A tyrosine sits amid the strands that form this site on the C-type lectin domain of human NKG2-D type II integral membrane protein, with hydrophobic side chains, lysines and polar loops around it. The binder is a helical minibinder of 94 residues. Every structure and binding outcome here comes from computation, not experiment.

Target sequence: PCPKNWICYKNNCYQFFDESKNWYESQASCMSQNASLLKVYSKEDQDLLKLVKSYHWMGLVHIPTNGSWQWEDGSILSPNLLTIIEMQKGDCALYASSFKGYIENCSTPNTYICMQ

Starting design: MKEEVKKFKKKAREIVKNSKSEEEKARKGRELIKKYLGKGLESVFGQPYAGAVVVLSQLSEEELEEIFSMSPEELKEYFEPEMEYAKKRLKELQ

Predicted starting complex, target first:
Amino acid sequence: PCPKNWICYKNNCYQFFDESKNWYESQASCMSQNASLLKVYSKEDQDLLKLVKSYHWMGLVHIPTNGSWQWEDGSILSPNLLTIIEMQKGDCALYASSFKGYIENCSTPNTYICMQ
Amino acid sequence: MKEEVKKFKKKAREIVKNSKSEEEKARKGRELIKKYLGKGLESVFGQPYAGAVVVLSQLSEEELEEIFSMSPEELKEYFEPEMEYAKKRLKELQ
């Protein structure tokens, strides 16, 4: 079961936060609720994400030493799952509709999505 | 369709690489998008064609084939976050 007022969808719980925070503050906010920032792992199981109309912090970060993008749990981003778009330099990523990820400076304030 | 997608991608990447200003990128991006994706899409993208051409230049040929198959309404949904991002950035710079 999901926390009160969270969206329950296909074995996951989601909450959208309208408050703008940088990536680290957003991560901490999700952790305080026993959650993490959004992880995208399946277009089939997370097809509700097609309904997202804005951009939000997700739990994807660039690891400079090896050049890969990793989720908070250490798993490597699958190339076929998200289209990663660079409009800005940065080591963090925003989720946008249609399974796009936007590279952004981790210090930039943005709304965010928590996931359990 | 494949040949047009390849031409589009090449031209989009050249615009992003070679434009000397955001204004030039937007102007050339608008002309390219209008030519390949249709005149009716001007209402979908609004003014931030610079951002749109940057996004489209980074898509695979397969993803661009999907874009070329979309209706104007589908394209509006696809690029809605980019339009919102552009509006927010414009307000922050003013």
């Amino acid at each position: 079961p999901c926390p009160k007022n969270w969206i329950c969808y296909k074995n996951n719980c989601y909450q959208f936060f309208d408050e703008s925070k940088n990536w680290y503050e957003s991560q901490a906010s999700c952790m305080s609720q026993n959650a993490s920032l959004l992880k995208v792992y399946s277009k089939e199981d997370q097809d509700l994400l097609k309904l997202v109309k804005s951009y939000h912090w997700m739990g994807l970060v660039h690891i400079p030493t090896n050049g890969s993008w990793q989720w908070e749990d250490g798993s490597i981003l699958s190339p076929n799952l998200l289209t990663i778009i660079e409009m800005q330099k940065g080591d963090c990523a925003l989720y946008a509709s249609s399974f796009k990820g936007y590279i952004e400076n981790c210090s930039t304030p943005n709304t965010y999505i928590c996931m359990q | 369709m494949k040949e047009e997608v390849k031409k589009f991608k090449k031209k989009a990447r050249e615009i992003v690489k070679n434009s000397k200003s955001e204004e030039e990128k937007a102007r050339k991006g608008r002309e390219l998008i209008k030519k390949y994706l249709g005149k009716g899409l001007e209402s979908v993208f609004g003014q931030p064609y610079a951002g749109a051409v940057v996004v489209l230049s980074q898509l695979s040929e397969e993803e661009l084939e999907e874009i070329f198959s979309m209706s104007p309404e589908e394209l509006k949904e696809y690029f809605e976050p980019e339009m919102e991002y552009a509006k927010k950035r414009l307000k922050e710079l003013q």

At the start, binder helix 3 covers the target's Ile85 and Met87, and helix 4 meets its Thr83. Helix 5 runs across the target's Ser54, Tyr55, Lys100 and that strand tyrosine, Tyr102. Each candidate is made from the incumbent, the best design so far, and compared with it.

The first candidate combines E80Q, Y85M and K88E in helix 5. Glu80 grazes target Lys53, while Tyr85 and Lys88 rest on target Tyr55, and Tyr85 hydrogen-bonds to Gln88 and Glu104. The result is a large predicted gain, and all three changes carry forward. Gln80 now lies against Lys53, Met85 spans Tyr55 and Tyr102, and Glu88 hardly reaches Tyr55. Closer packing may outweigh the lost hydrogen bonds, but no single change can be credited.

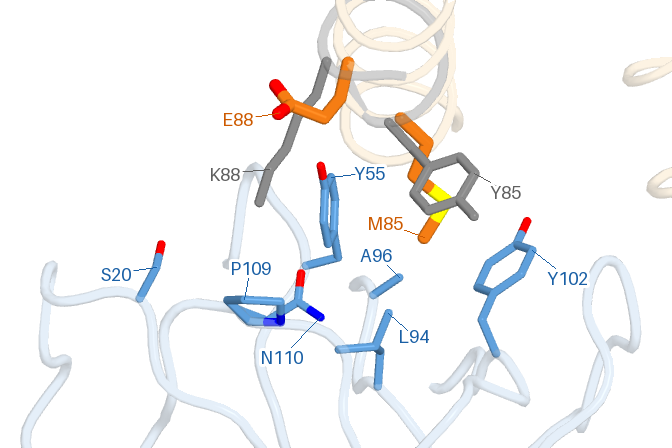
Y85M and K88E near target Tyr55, Tyr102 and Asn110, with old side chains gray, new ones orange and target residues blue. Only one of the repeated predictions is pictured each time, with dashes for its possible hydrogen bonds; a bond that most other predictions lack is treated as absent in the text.

Next come V55I in helix 3, P81A and M85Y. Val55 touches target Ile85, Met87 and Tyr102; Pro81 meets Lys53, Ser54, Ala96 and Ser97; and Met85 spans both target tyrosines. The candidate comes out behind in the prediction. Ile55 loses Met87, Ala81 keeps only Ser54 and Ala96, and Tyr85 reaches only Tyr55, so thinner packing is a plausible cause.

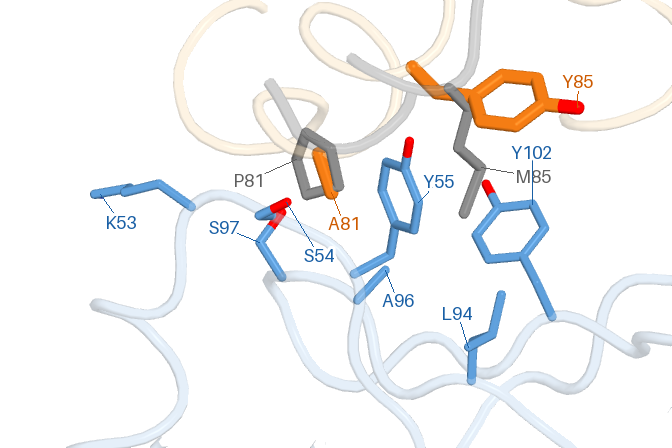
P81A and M85Y beside target Ser54, Tyr55, Ala96 and Tyr102.

E88K and E92R reverse two charges late in helix 5, where Glu88 brushes target Tyr55 and Glu92 has no stable partner. Predicted binding is about unchanged, and the incumbent stays. Lys88 hydrogen-bonds to target Asn110 and the Pro109 backbone, but these contacts bring no evident benefit.

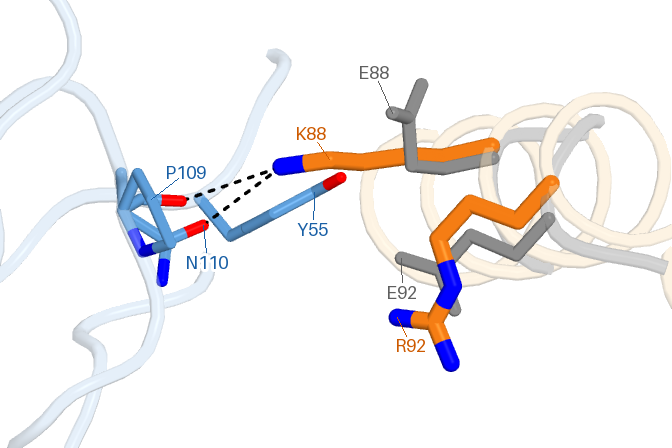
E88K and E92R with target Tyr55, Pro109 and Asn110.

P81A alone removes the ring that touches target Lys53, Ser54, Ala96 and Ser97. It is predicted to weaken binding and is dropped. Alanine again loses Lys53 and Ser97, and in this setting new hydrogen bonds from binder Tyr78 and Glu84 apparently fail to compensate.

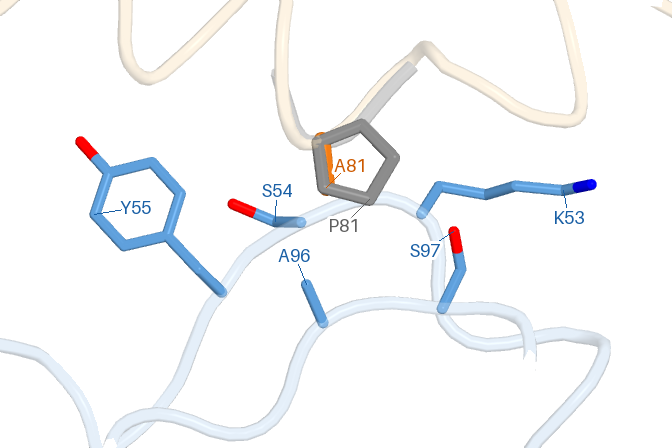
P81A among target Lys53, Ser54, Ala96 and Ser97.

V55K puts a lysine where valine nestles against target Ile85, Met87 and Tyr102. The predicted loss is large, and the binder can no longer be placed reliably. A charge is probably costly to bury in this hydrophobic patch, especially near target Lys100.

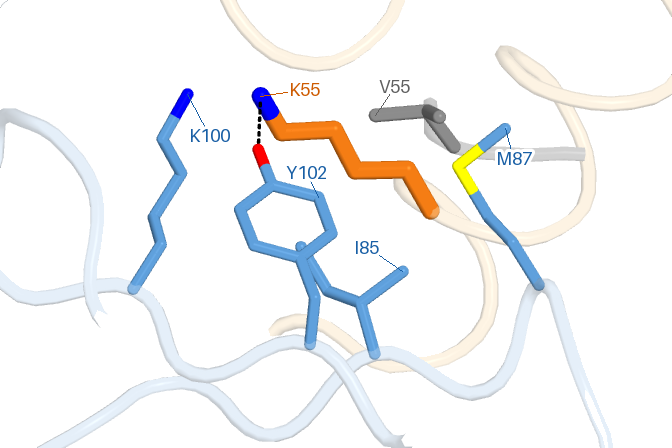
V55K with target Ile85, Met87, Lys100 and Tyr102.

Another candidate pairs E82D with M85Y in helix 5. Glu82 forms a salt bridge with target Lys100 and a hydrogen bond with Tyr102, and Met85 lies across Tyr55 and Tyr102. The pair is expected to enhance affinity and joins the incumbent. Asp82 keeps both links, while Tyr85 adds target Met87 and Leu94 and hydrogen-bonds to Glu104 and the Ile103 backbone. Binder Arg89 also pairs with Glu104. The shorter acid may let the helix settle so that the tyrosine fits more fully than before.

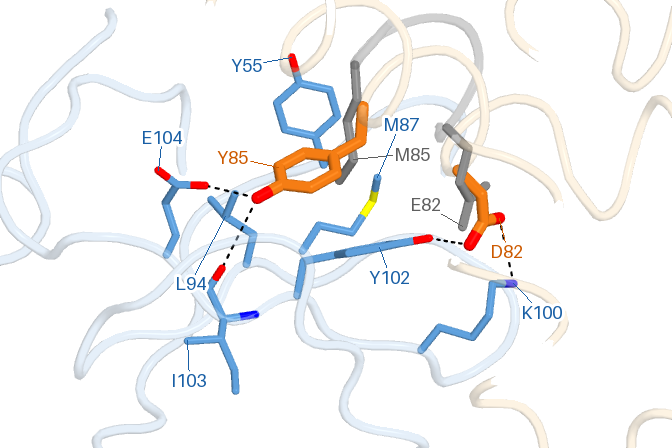
E82D and M85Y against target Tyr55, Met87, Lys100, Tyr102 and Glu104.

P81A returns on this new background, where the proline touches target Lys53, Ser54 and Ser97. Now it comes out ahead in the prediction and is kept. Ala81 sits against Ser54 and Ala96 just as before, so its own contacts do not explain the reversal. Perhaps a helix seated by Asp82 and Tyr85 is better served by the smaller residue.

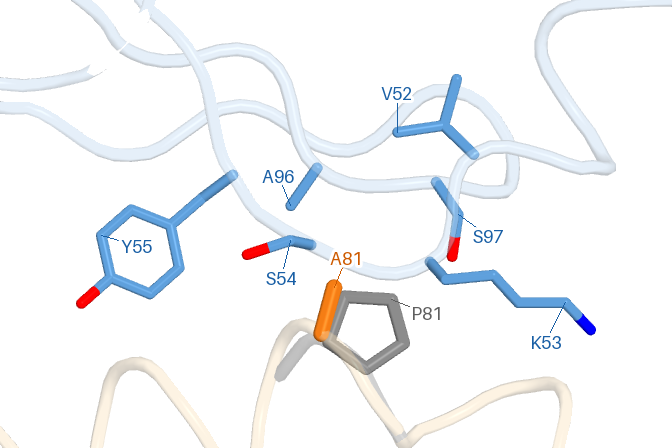
P81A beside target Lys53, Ser54, Tyr55 and Ala96.

A81W and D82V replace the alanine facing target Ser54 and Ala96 and the aspartate holding Lys100 and Tyr102. By the model, this candidate is far less likely to bind, and no dependable binding arrangement emerges. Tryptophan may be too bulky, and valine cannot make the acid's polar links; either could be responsible.

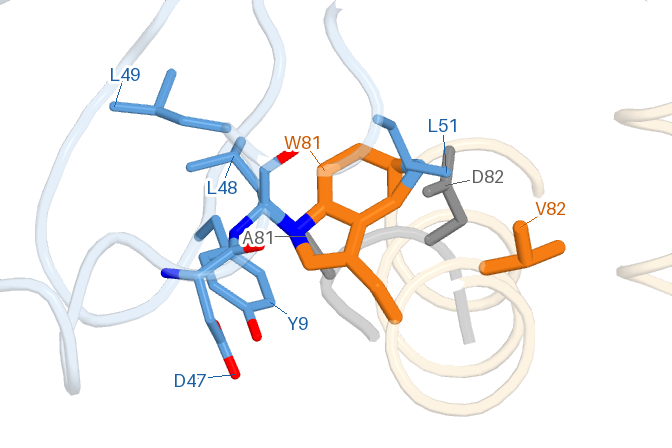
A81W and D82V, with the old binder overlaid on the new pose, near target Tyr9, Asp47, Leu48 and Leu51.

P48N changes a binder loop residue with no lasting target contact, and E88R replaces the glutamate that skims target Tyr55. A slight predicted gain carries both forward. Asn48 still has no partner, but Arg88 lies along Tyr55 and hydrogen-bonds to target Asn110 and the Pro109 backbone. Since lysine made those bonds without evident benefit, the added packing may matter, though Asn48 could also contribute.

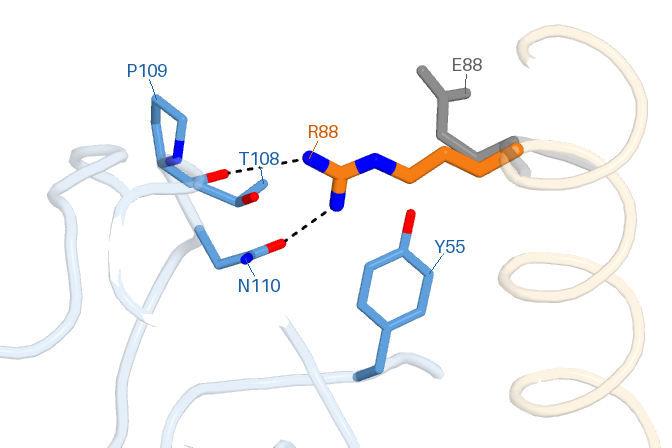
E88R with target Tyr55, Thr108, Pro109 and Asn110.

G51F, L59N and A81D come together. Gly51 in helix 3 grazes target Met87, loop residue Leu59 lightly touches Thr83, Ile85 and Lys100, and Ala81 faces Ser54 and Ala96. The candidate falls far behind in the prediction. Phe51 finds no stable partner, while Asn59 and Asp81 hydrogen-bond to the target backbone at Leu82 and Ser54. The binder shifts, and its Val54 and Gln58 lose their contacts, which probably costs more than the new bonds repay.

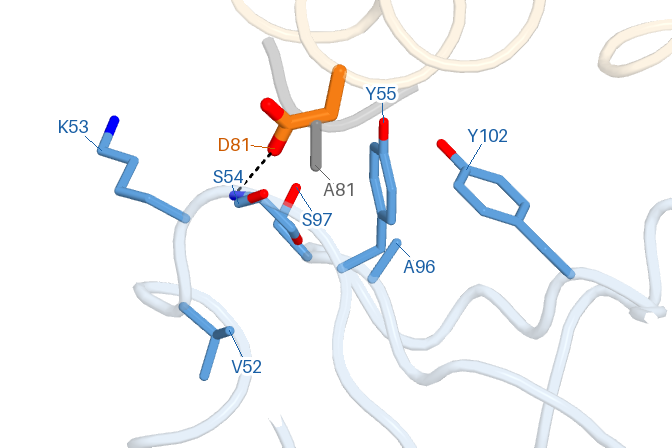
A81D among target Ser54, Tyr55, Ala96 and Tyr102.

E77Y and D82H replace two helix 5 acids, which pair with target Lys53 and Lys100 respectively. Affinity is expected to drop sharply. Tyr77 only brushes the target, while His82 keeps the Tyr102 hydrogen bond and adds one to the Ser97 backbone. Both salt bridges are gone, suggesting that charge pairing matters at one or both positions.

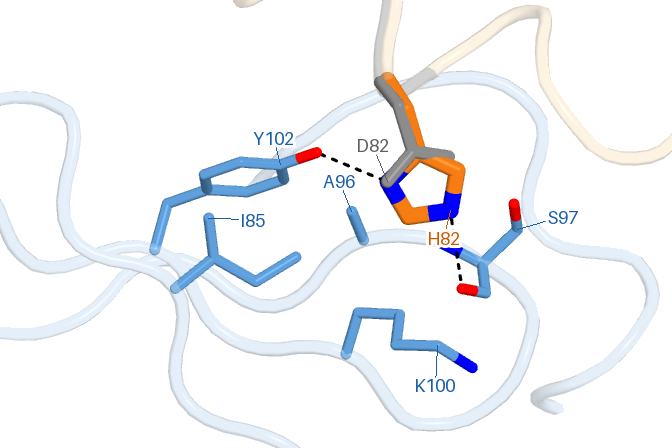
D82H near target Ala96, Ser97, Lys100 and Tyr102.

Q80E and A81P restore two starting residues, where Gln80 leans on target Lys53 and Ala81 on Ser54 and Ala96. The outcome is a large predicted loss. Glu80 makes no lasting contact despite its complementary charge, Pro81 trades Ala96 for Lys53 and Ser97, and binder Glu84 lets go of target Ser54 and Tyr55. Helix 5 seems to sit less well as a whole.

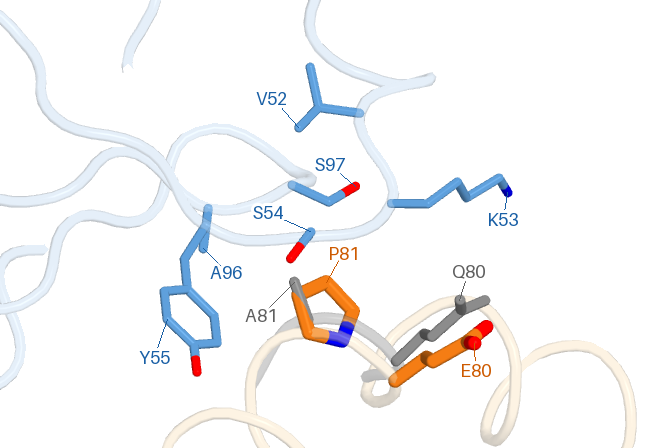
Q80E and A81P beside target Lys53, Ser54, Ala96 and Ser97.

In V55F, A86I and R88M, the outgoing valine touches target Tyr102, the alanine Met87, and the arginine Tyr55, Pro109 and Asn110. The set is predicted to weaken binding greatly. Phe55 reaches target Lys100 as well as Tyr102, Ile86 only skims Met87 and Tyr102, and Met88 keeps Tyr55 without the hydrogen bonds. Extra bulk may hold the surfaces apart, compounding the polar losses.

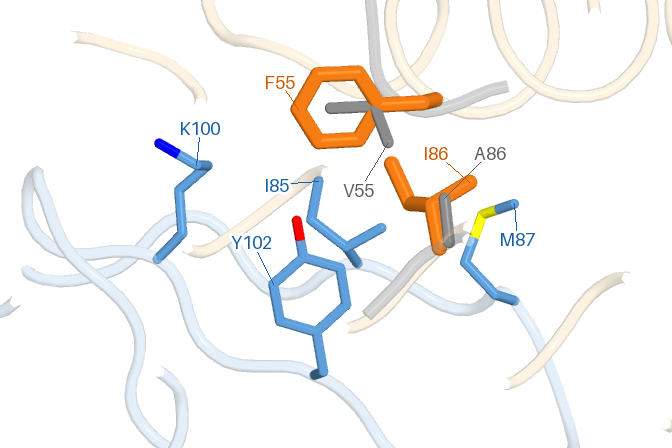
V55F and A86I with target Ile85, Met87, Lys100 and Tyr102.

Q58K alters the helix 3 glutamine that covers target Ile85 and bonds to the Glu86 backbone, while R88Y replaces the arginine at target Tyr55, Pro109 and Asn110. The model makes this candidate much less likely to bind. Lys58 lies against Thr83 and Ile85, and Tyr88 scarcely meets Tyr55 and Thr108. Lost hydrogen bonds at both positions, and between binder Glu63 and target Thr83, may together account for it.

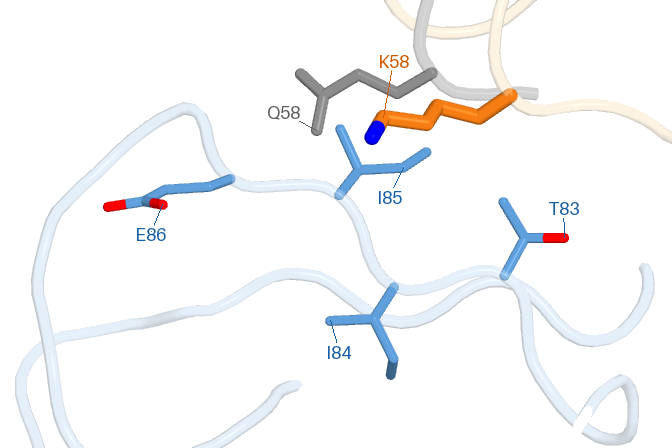
Q58K along target Thr83, Ile84, Ile85 and Glu86.

Q58Y, E63L and Q80E span three helices. Gln58 holds target Ile85 and Glu86, Glu63 hydrogen-bonds to Thr83, and Gln80 rests on Lys53. The prediction comes out about level, so the incumbent stands. Tyr58 keeps Ile85 without the backbone bond, Leu63 and Glu80 only graze their partners, and binder Arg88 gains a hydrogen bond to target Tyr55. The contacts do not clearly explain why the losses are tolerated.

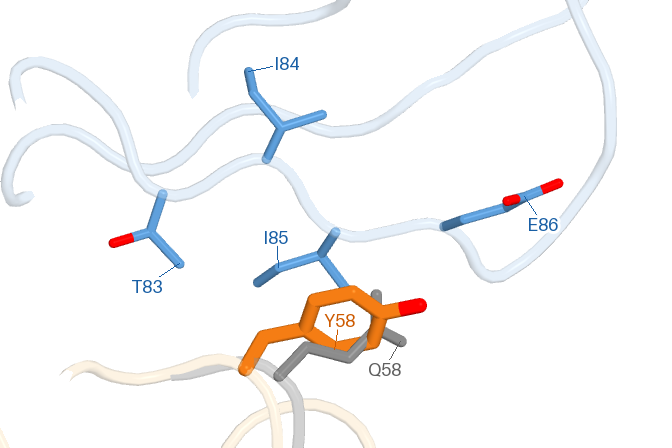
Q58Y beside target Thr83, Ile85 and Glu86.

The best design overall carries P48N, E80Q, P81A, E82D and K88R, with its original Tyr85 restored. It comes out far ahead of the start in the prediction, with a confidently modelled interface.

Final design: MKEEVKKFKKKAREIVKNSKSEEEKARKGRELIKKYLGKGLESVFGQNYAGAVVVLSQLSEEELEEIFSMSPEELKEYFQADMEYAKRRLKELQ

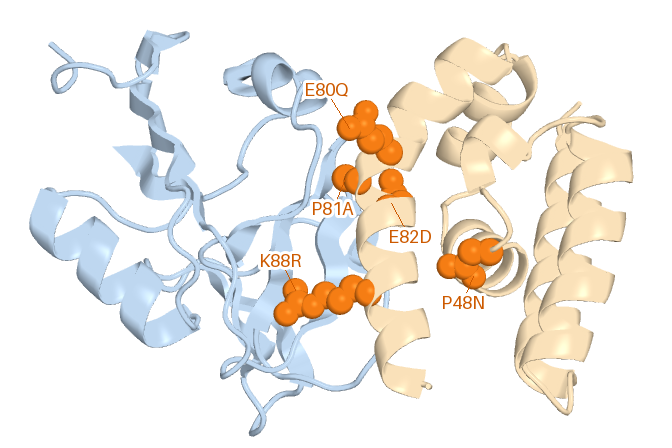
The final complex, with the target pale blue, the binder pale orange and side chains that differ from the start as orange spheres.

Against this target, the predictions favor an interface carried mainly by binder helix 5. Acids at 77 and 82 meet the target's Lys53 and Lys100, and aspartate at 82 works well together with a tyrosine at 85 that lies among target Tyr55, Met87, Leu94 and Tyr102. Alanine beats proline at 81 only once that pair is present. Glutamine at 80, glutamate at 84 and arginines at 88 and 89 line the polar rim, though the evidence for each alone is limited.

On helix 3, the predictions favor compact hydrophobic residues at 54 and 55 and a side chain at 58 that covers target Ile85. The clearest thing to avoid is lysine at 55. Bulky residues at 55, 81 or 86, an acid at 81, removal of the acids at 77 and 82, and lysine at 58 with tyrosine at 88 all accompany large predicted losses, although each is seen only in combination.